Antibody variants against sulfur carrier protein ThiS

The target is ThiS from Desulfobulbales: MEIYINGKPEETGPSNIHQLVDKKGLKADSLVVELNRQIIKQTQWHEVHLQDGDRLELLSFVGGG

The starting binder is an antibody Fv: VH: QVQLQQSGPRLVRPSQTLSLTCAISGDSVSTDGDTWSWIRQSPSRGLEWLGRTIYVDKWLNDYAVSVKSRITVNPDTSRNQFTLQLNSVTPEDTALYYCARFRVNEGLYYFDYWGQGTLVTVSS VL: QSALTQPASVSGSPGQSITISCTGTSSDIGSEYGVSWYQQHPDKAPKVLLYDVSERASGVSSRFSGSKSGNTASLTISGLQAEDQADYHCSSLDDKMRQVFGGGTKLTVL

The two are predicted to dock like this:
């Protein structure tokens, strides 16, 4: 399926948000995820499955102030 | 209506820390999906995004590569404000500094509210 | 990091149309993200005109329009008026969702 990650198209297999973040080697605790213009909290990443045409925004942060 | 009111010193000496405050009314600094940014403007470099803070279950920050070793953006929920601290300033940090809101949760990727601006001069 | 490239200045006469360009890369302007444009009058903060390439912010005249082709975005001001004399800034998000700005364009209305 094709999804858009930070404005660029990518081909991916079936996955949830947690699996995608893991595959990309990103630090979960430093990441804000927005799917189709809605923030998805980290506790929901296992439950939310990506679909063809999904727009995913991965905002990387340094953590804690 | 949302308003951003800036405060802070206008003259800072080289090697010292520049500190600015942005007080928010009409919104909360901890509103889910609102990011709060500092942007500066100089004649030679135009507008330059410096960093942001956001609350999603916890406070997170992101900083421009050019300043990330020297910058801190701190939210203050009790005063409903956020601050910029820029350490070890040089004359190249002389600029007009703005705070601004950028909304992520609604997918509107632009700065809709700006502070009035604070001209900071770094000079001996 | 490289700013988006805008012409330093443009000029036009009242009633004419002018276009300001904003060139970036495939990672910012050329991505699926929108481009935003800000108007800044002297001694004032920037104010959003357009977002998502061509969408006008609330209260913005239809004389302002935007487009994008490849890695270049354009702001067009038709029916030029004296109060359009200002600085114009383009902005985009990069591939880490960080803001990038153009160097700004000074519009003079002659």
């Amino acid at each position: 399926m094709e999804i858009y990650i930070n404005g660029k198209p990518e081909e991916t297999g079936p996955s949830n948000i947690h699996q995608l973040v893991d595959k990309k080697g990103l630090k979960a605790d430093s990441l804000v995820v927005e799917l189709n213009r809605q923030i998805i909290k980290q506790t929901q990443w296992h439950e939310v499955h990506l679909q063809d045409g999904d727009r995913l925004e991965l905002l990387s942060f340094v953590g804690g102030g | 209506q949302v308003q951003l009111q800036q405060s802070g010193p206008r003259l800072v000496r080289p090697s010292q820390t520049l500190s600015l405050t942005c007080a928010i009314s009409g919104d909360s600094v901890s509103t889910d999906g609102d990011t709060w940014s500092w942007i500066r403007q100089s004649p030679s470099r135009g507008l330059e995004w410096l960093g942001r803070t956001i609350y999603v279950d916890k406070w997170l920050n992101d900083y421009a590569v050019s300043v990330k070793s020297r910058i801190t953006v701190n939210p203050d929920t009790s005063r409903n404000q956020f601050t910029l601290q820029l350490n070890s300033v040089t004359p190249e940090d002389t600029a007009l500094y703005y705070c601004a809101r950028f909304r992520v949760n609604e997918g509107l990727y632009y700065f809709d509210y700006w502070g009035q601006g604070t001209l900071v001069t770094v000079s001996s | 990091q490289s700013a988006l490239t805008q012409p330093a200045s443009v000029s036009g006469s009242p009633g004419q149309s002018i276009t300001i360009s904003c060139t970036g890369t495939s990672s910012d302007i050329g991505s699926e993200y929108g481009v935003s444009w800000y108007q800044q009058h002297p001694d004032k903060a920037p104010k959003v005109l357009l977002y998502d390439v061509s969408e006008r912010a609330s209260g913005v005249s239809s004389r302002f329009s935007g487009s994008k082709s490849g890695n270049t975005a354009s702001l067009t001001i038709s029916g030029l008026q004296a109060e359009d004399q200002a600085d114009y800034h383009c902005s985009s998000l990069d591939d880490k969702m960080r803001q990038v700005f153009g160097g700004g364009t000074k519009l003079t209305v002659l």

The site on ThiS combines hydrophobic residues (Val32, Ile39, Leu59, Phe61) with charged ones (Glu34, Arg37, Lys41, Glu57), spread over strands and loops. All structures and binding effects here, however plausible, are computed predictions rather than measurements. Binder residues are labelled heavy or light, and numbering runs sequentially along each chain. Each trial edits the reference, meaning the best design so far.

Trial 1. Q: What does heavy p.Thr35Phe do in CDR-H1, given a starting design too uncertainly placed to assign contacts? A: Predicted binding is about the same, so the start remains the reference. The variant also lacks a reliable placement on ThiS.

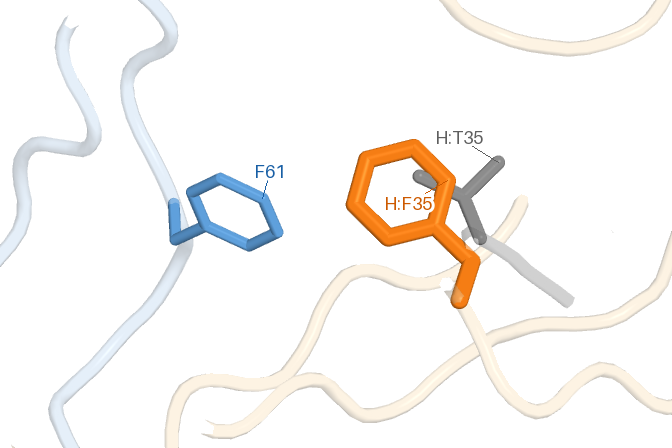
Heavy p.Thr35Phe is shown with target Phe61, with the old side chain gray, the new one orange and target residues blue. In every panel, a dashed line is a polar contact in that particular model; the description keeps to bonds found in a majority of the models.

Trial 2. Q: How does light p.Ser27Trp fare in CDR-L1, where the serine's contacts are likewise unknown? A: The design is level by the score, and serine stays. The complex remains ill defined, leaving no contacts to interpret.

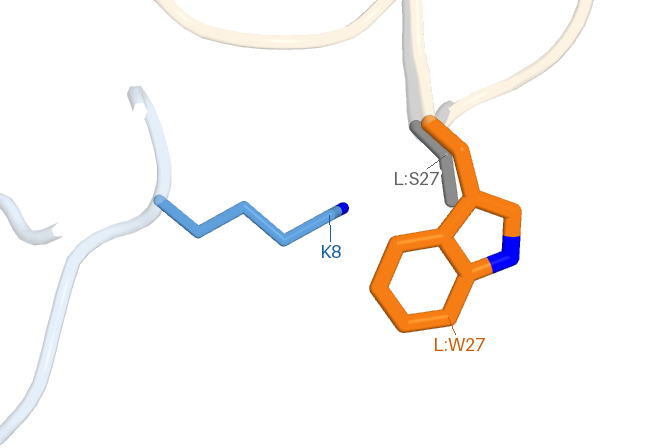
Light p.Ser27Trp is shown with target Lys8.

Trial 3. Q: What follows from heavy p.Val104Leu, which lengthens a CDR-H3 side chain with no assignable partners? A: It is expected to enhance affinity, and the variant becomes the reference. The complex now has a credible arrangement, with the leucine against target Ile39 and Leu59. Its extra reach probably helps cover this hydrophobic patch.

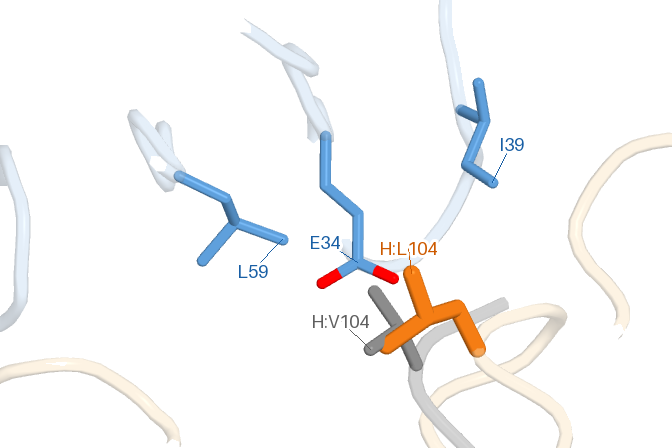
Heavy p.Val104Leu is shown with target Glu34, Ile39 and Leu59.

Trial 4. Q: Heavy Asn105 in CDR-H3 only grazes target Arg37 and Ile39, so what does p.Asn105Asp do? A: Predicted binding is essentially unchanged, and the edit is left out. The aspartate rests on target Ile39 and hydrogen-bonds to its backbone, while heavy Gly107 gains a hydrogen bond between its own backbone and that of target Arg37. The cost of partly burying a charge may offset these contacts.

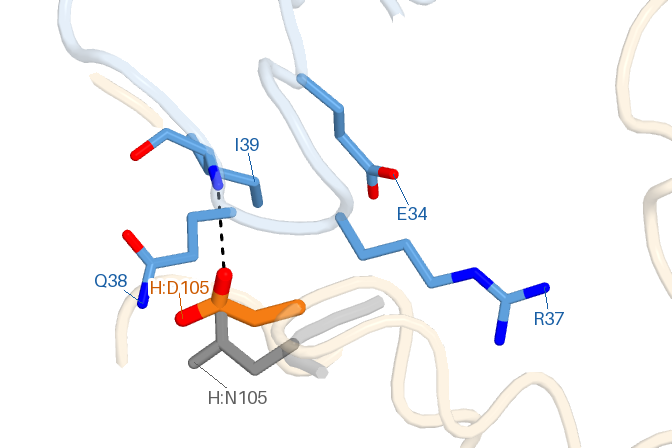
Heavy p.Asn105Asp is shown with target Glu34, Arg37, Gln38 and Ile39.

Trial 5. Q: What about heavy p.Gly107Glu, at a CDR-H3 glycine whose backbone hydrogen-bonds to target Arg37? A: The variant is predicted to bind worse and is dropped. It can no longer be placed reliably. Although glutamate could in principle pair with arginine, the loop may need glycine's small size or flexibility.

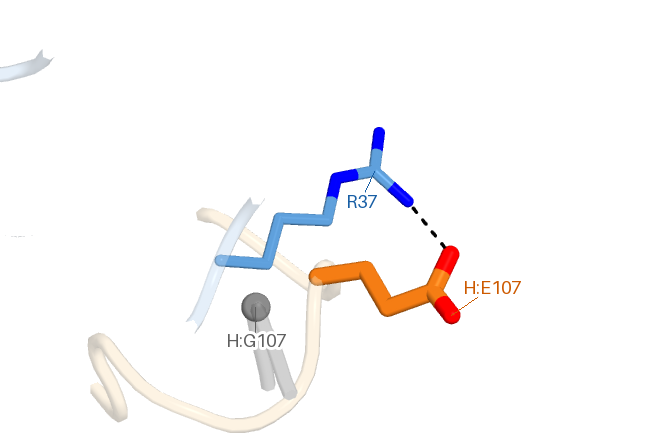
Heavy p.Gly107Glu is shown with target Arg37.

Trial 6. Q: Heavy Val56 in CDR-H2 nestles against target Val32 and Ile39. How does p.Val56Trp compare? A: It is inferior by the score, so valine stays. No dependable binding arrangement emerges, perhaps because the indole is too large for the space valine fills.

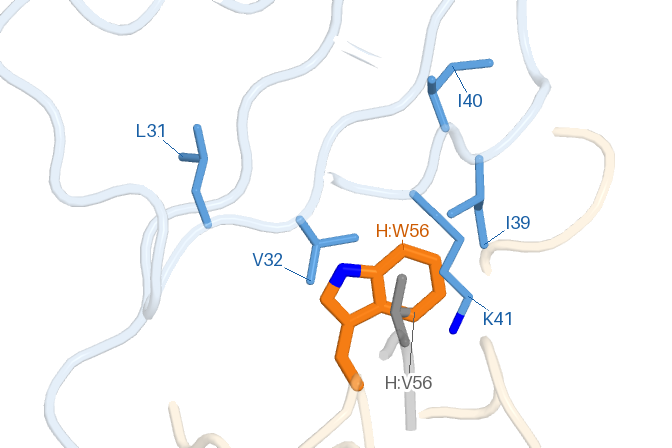
Heavy p.Val56Trp is shown with target residues including Val32, Ile39 and Lys41.

Trial 7. Q: What happens with heavy p.Leu104Tyr, replacing the CDR-H3 leucine that covers target Ile39 and Leu59? A: The result is a predicted loss, and leucine is kept. The placement becomes uncertain, as it is with valine. The patch seems to suit an intermediate size, with valine too short and tyrosine too bulky or polar.

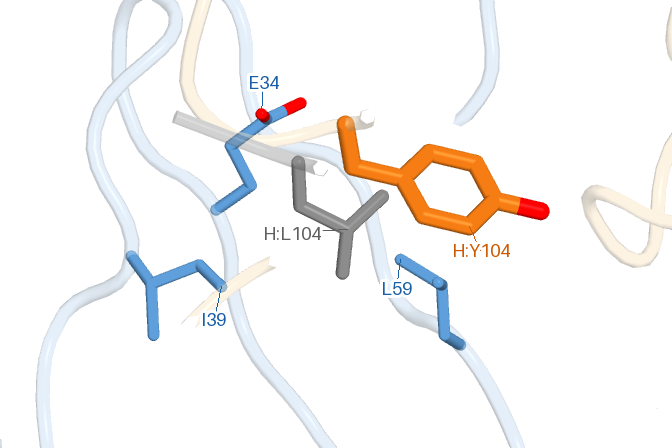
Heavy p.Leu104Tyr is shown with target Glu34, Ile39 and Leu59.

Trial 8. Q: Light Asp52 in CDR-L2 forms a salt bridge with target Arg37. What is the effect of p.Asp52Tyr? A: Expected affinity is about the same, and the reference stands. The tyrosine only brushes target Arg37, which also loses its hydrogen bond from heavy Gly107. Gains elsewhere may compensate: heavy Asn105 hydrogen-bonds to the backbone of target Ile39, and light Glu32 and Tyr33 meet target Gly7.

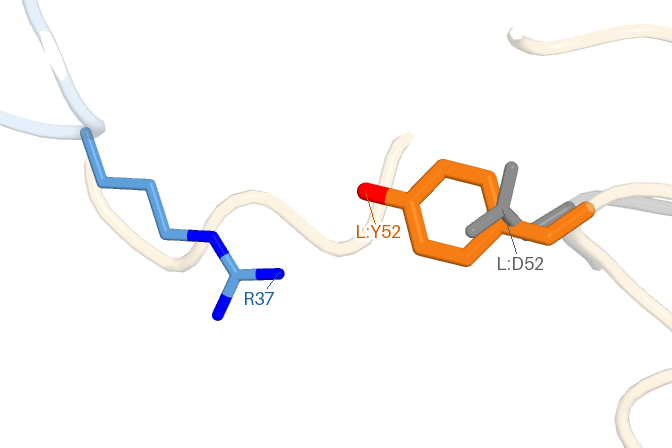
Light p.Asp52Tyr is shown with target Arg37, with the old binder superimposed on the new pose.

Trial 9. Q: How does heavy p.Leu60Pro fare, at a CDR-H2 leucine lying against target Phe61? A: It is expected to reduce affinity and is not retained. The model no longer settles on a convincing complex. Proline probably gives up hydrophobic contact and may also distort the local backbone.

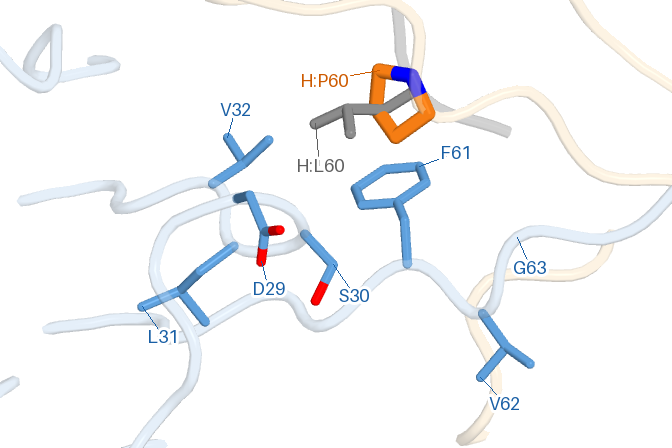
Heavy p.Leu60Pro is shown with target residues including Val32, Phe61 and Val62.

Trial 10. Q: Light Glu32 in CDR-L1 makes a salt bridge with target Arg55. What comes of reversing its charge with p.Glu32Arg? A: This variant is a better predicted binder and becomes the reference. The arginine forms a salt bridge with target Glu57, lies against target Asn6, Gly7 and Glu57, and hydrogen-bonds to the Asn6 backbone. Heavy Asn105 gains a hydrogen bond to the backbone of target Ile39, while light Met97 loses its packing on target Glu57. Arginine's combination of reach, charge and hydrogen bonding likely outweighs the old pairing.

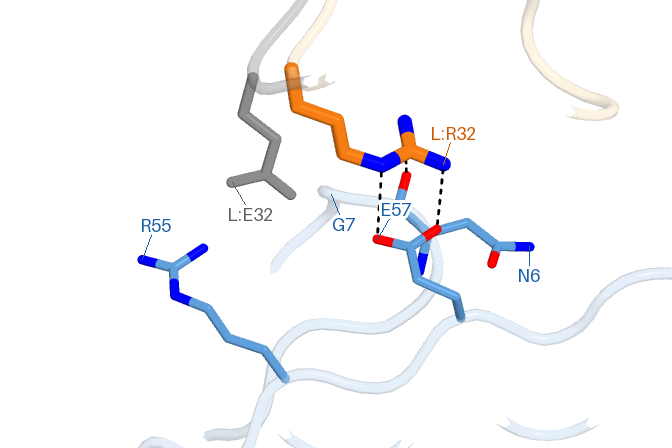
Light p.Glu32Arg is shown with target Asn6, Gly7, Arg55 and Glu57.

Trial 11. Q: What does light p.Gly34Tyr do at a CDR-L1 position with no consistent target contact? A: It brings a predicted gain and is carried forward. The tyrosine leans on target Arg37 and Glu57 and hydrogen-bonds to the latter, plausibly filling unused space. Heavy Tyr109 now meets target Glu34, and light Ser31 meets target Gly7. Heavy Asp57 trades packing on target Lys41 for a salt bridge, and heavy Asp57 and Lys58 lose their hydrogen bonds to target Gln42.

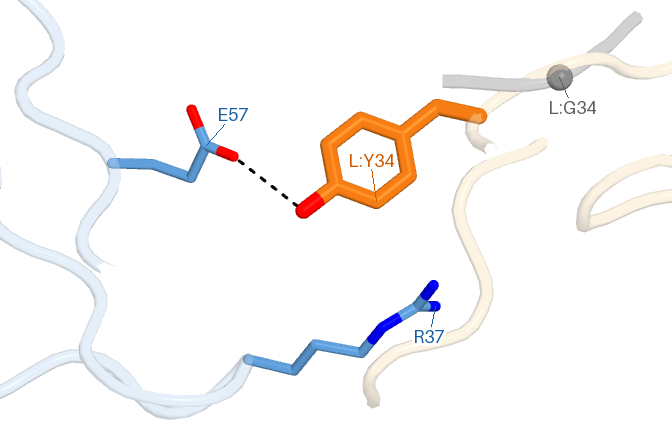
Light p.Gly34Tyr is shown with target Arg37 and Glu57.

Trial 12. Q: The backbone of heavy Gly107 in CDR-H3 still hydrogen-bonds to target Arg37. How does the uncharged replacement p.Gly107Asn do? A: It yields a poorer predicted binder, so glycine remains. The asparagine touches target Arg37, but the hydrogen bond is gone. Together with the glutamate result, this suggests that a side chain here disturbs the loop's approach.

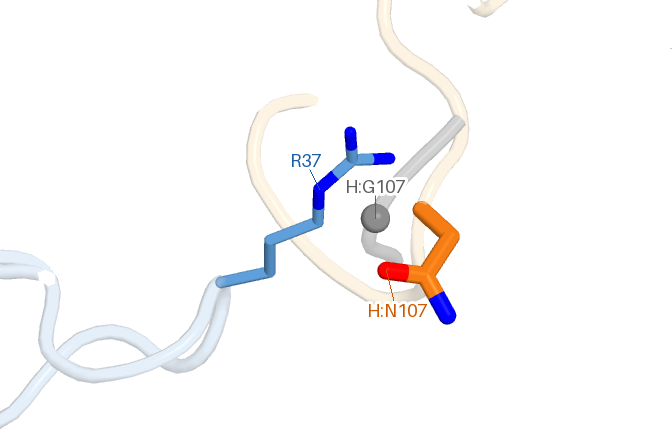
Heavy p.Gly107Asn is shown with target Arg37.

Trial 13. Q: What about light p.Tyr33Asp, at a CDR-L1 tyrosine without a lasting partner on ThiS? A: The variant is superior by the score and takes over as the reference. The aspartate only skims target Arg37, and light Arg32 renews its contact with target Gly7. These contacts explain little, though attraction to the nearby positive charge may contribute.

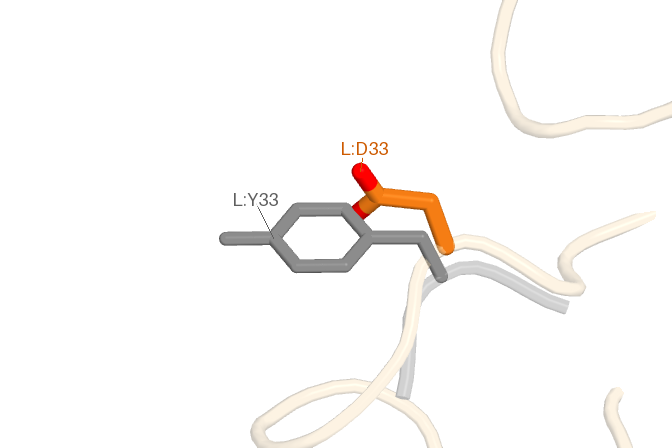
Light p.Tyr33Asp is shown with no target residue close enough to be drawn.

Trial 14. Q: Heavy Tyr109 in CDR-H3 sits against target Glu34 and Arg37 and hydrogen-bonds to Glu34. What does p.Tyr109Leu change? A: The design is predicted to bind worse, and tyrosine stays. Leucine finds no stable contact, the backbone hydrogen bond between heavy Trp59 and target Gly64 disappears, and light Arg32 loses its packing on target Glu57. Hydrophobicity alone apparently cannot replace the ring and its hydroxyl.

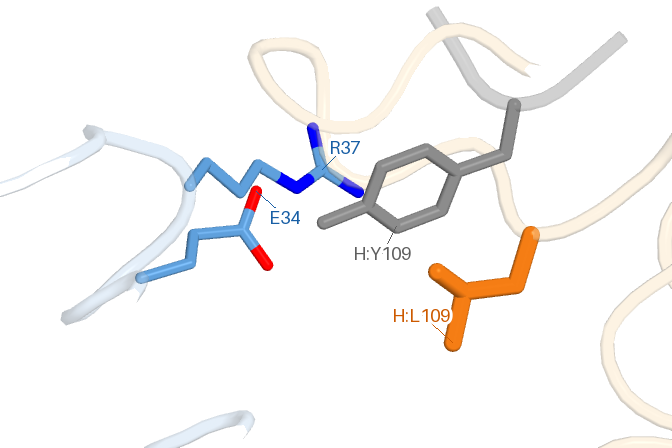
Heavy p.Tyr109Leu is shown with target Glu34 and Arg37.

Trial 15. Q: What if heavy p.Tyr109Asp puts an acid where that tyrosine meets target Glu34 and Arg37? A: The edit is expected to reduce affinity and is set aside. Aspartate makes a salt bridge with target Arg37, but the tyrosine's contacts vanish, as does the packing of light Arg32 on target Glu57. The new ion pair seems worth less than the ring's contacts, and target Glu34 may repel the acid.

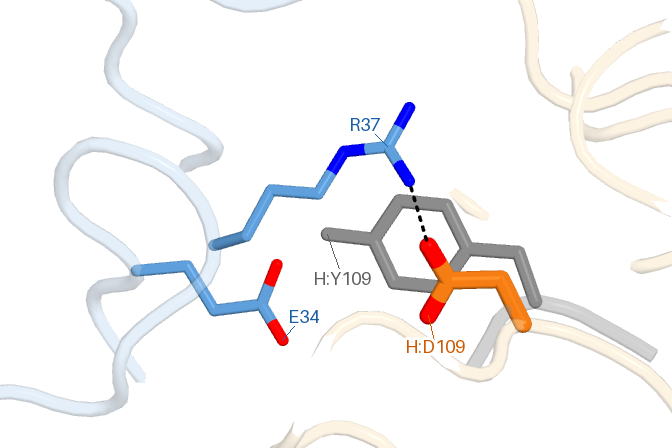
Heavy p.Tyr109Asp is shown with target Glu34 and Arg37.

Trial 16. Q: In the reference, light Met97 in CDR-L3 lies across target Glu57 and Leu59. How does p.Met97Gly fare? A: A predicted loss results, and methionine is kept. Glycine makes only faint contact with target Leu59, probably leaving bare the surface that methionine covers.

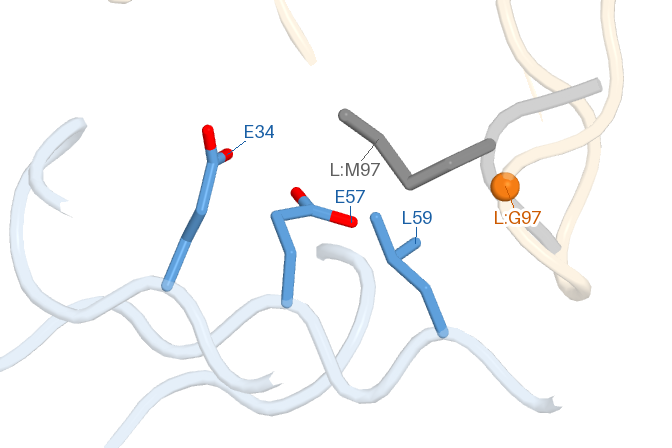
Light p.Met97Gly is shown with target Glu34, Glu57 and Leu59.

The best design overall comes from trial 13 and carries heavy p.Val104Leu with light p.Glu32Arg, p.Tyr33Asp and p.Gly34Tyr. It is predicted to bind far better than the start, with moderate confidence in the modelled interface.

Its sequence is: VH: QVQLQQSGPRLVRPSQTLSLTCAISGDSVSTDGDTWSWIRQSPSRGLEWLGRTIYVDKWLNDYAVSVKSRITVNPDTSRNQFTLQLNSVTPEDTALYYCARFRLNEGLYYFDYWGQGTLVTVSS VL: QSALTQPASVSGSPGQSITISCTGTSSDIGSRDYVSWYQQHPDKAPKVLLYDVSERASGVSSRFSGSKSGNTASLTISGLQAEDQADYHCSSLDDKMRQVFGGGTKLTVL

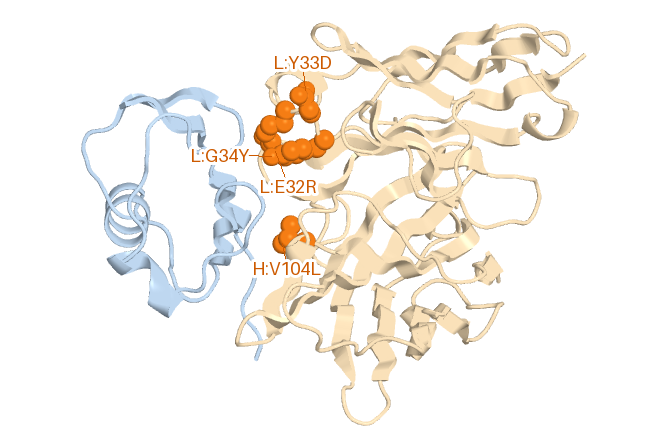
The final complex is shown with the target pale blue, the binder pale orange and the side chains that differ from the start as orange spheres.

Against ThiS, the predictions favor medium-sized hydrophobic side chains over the nonpolar surface: heavy Leu104 on target Ile39 (and, in the final model, Glu34), heavy Val56 on target Val32 and Ile39, heavy Leu60 on target Phe61, and light Met97 on target Leu59. The model also pairs the backbones of heavy Trp59 and Asn61 with those of target Gly64 and Val62.

Around the charged residues, they favor side chains that both pack and hydrogen-bond: heavy Tyr109 at target Glu34, and light Arg32 and Tyr34 at target Glu57, with both tyrosines touching target Arg37. Heavy Asp32 and Asp57 complement target Lys41. Aspartate is preferred to tyrosine at light position 33 for unclear reasons, while the two fare alike at light position 52.

The predictions argue against large aromatics at heavy positions 56 and 104, proline at heavy position 60, a side chain in place of heavy Gly107, and removing the ring of heavy Tyr109 or the side chain of light Met97.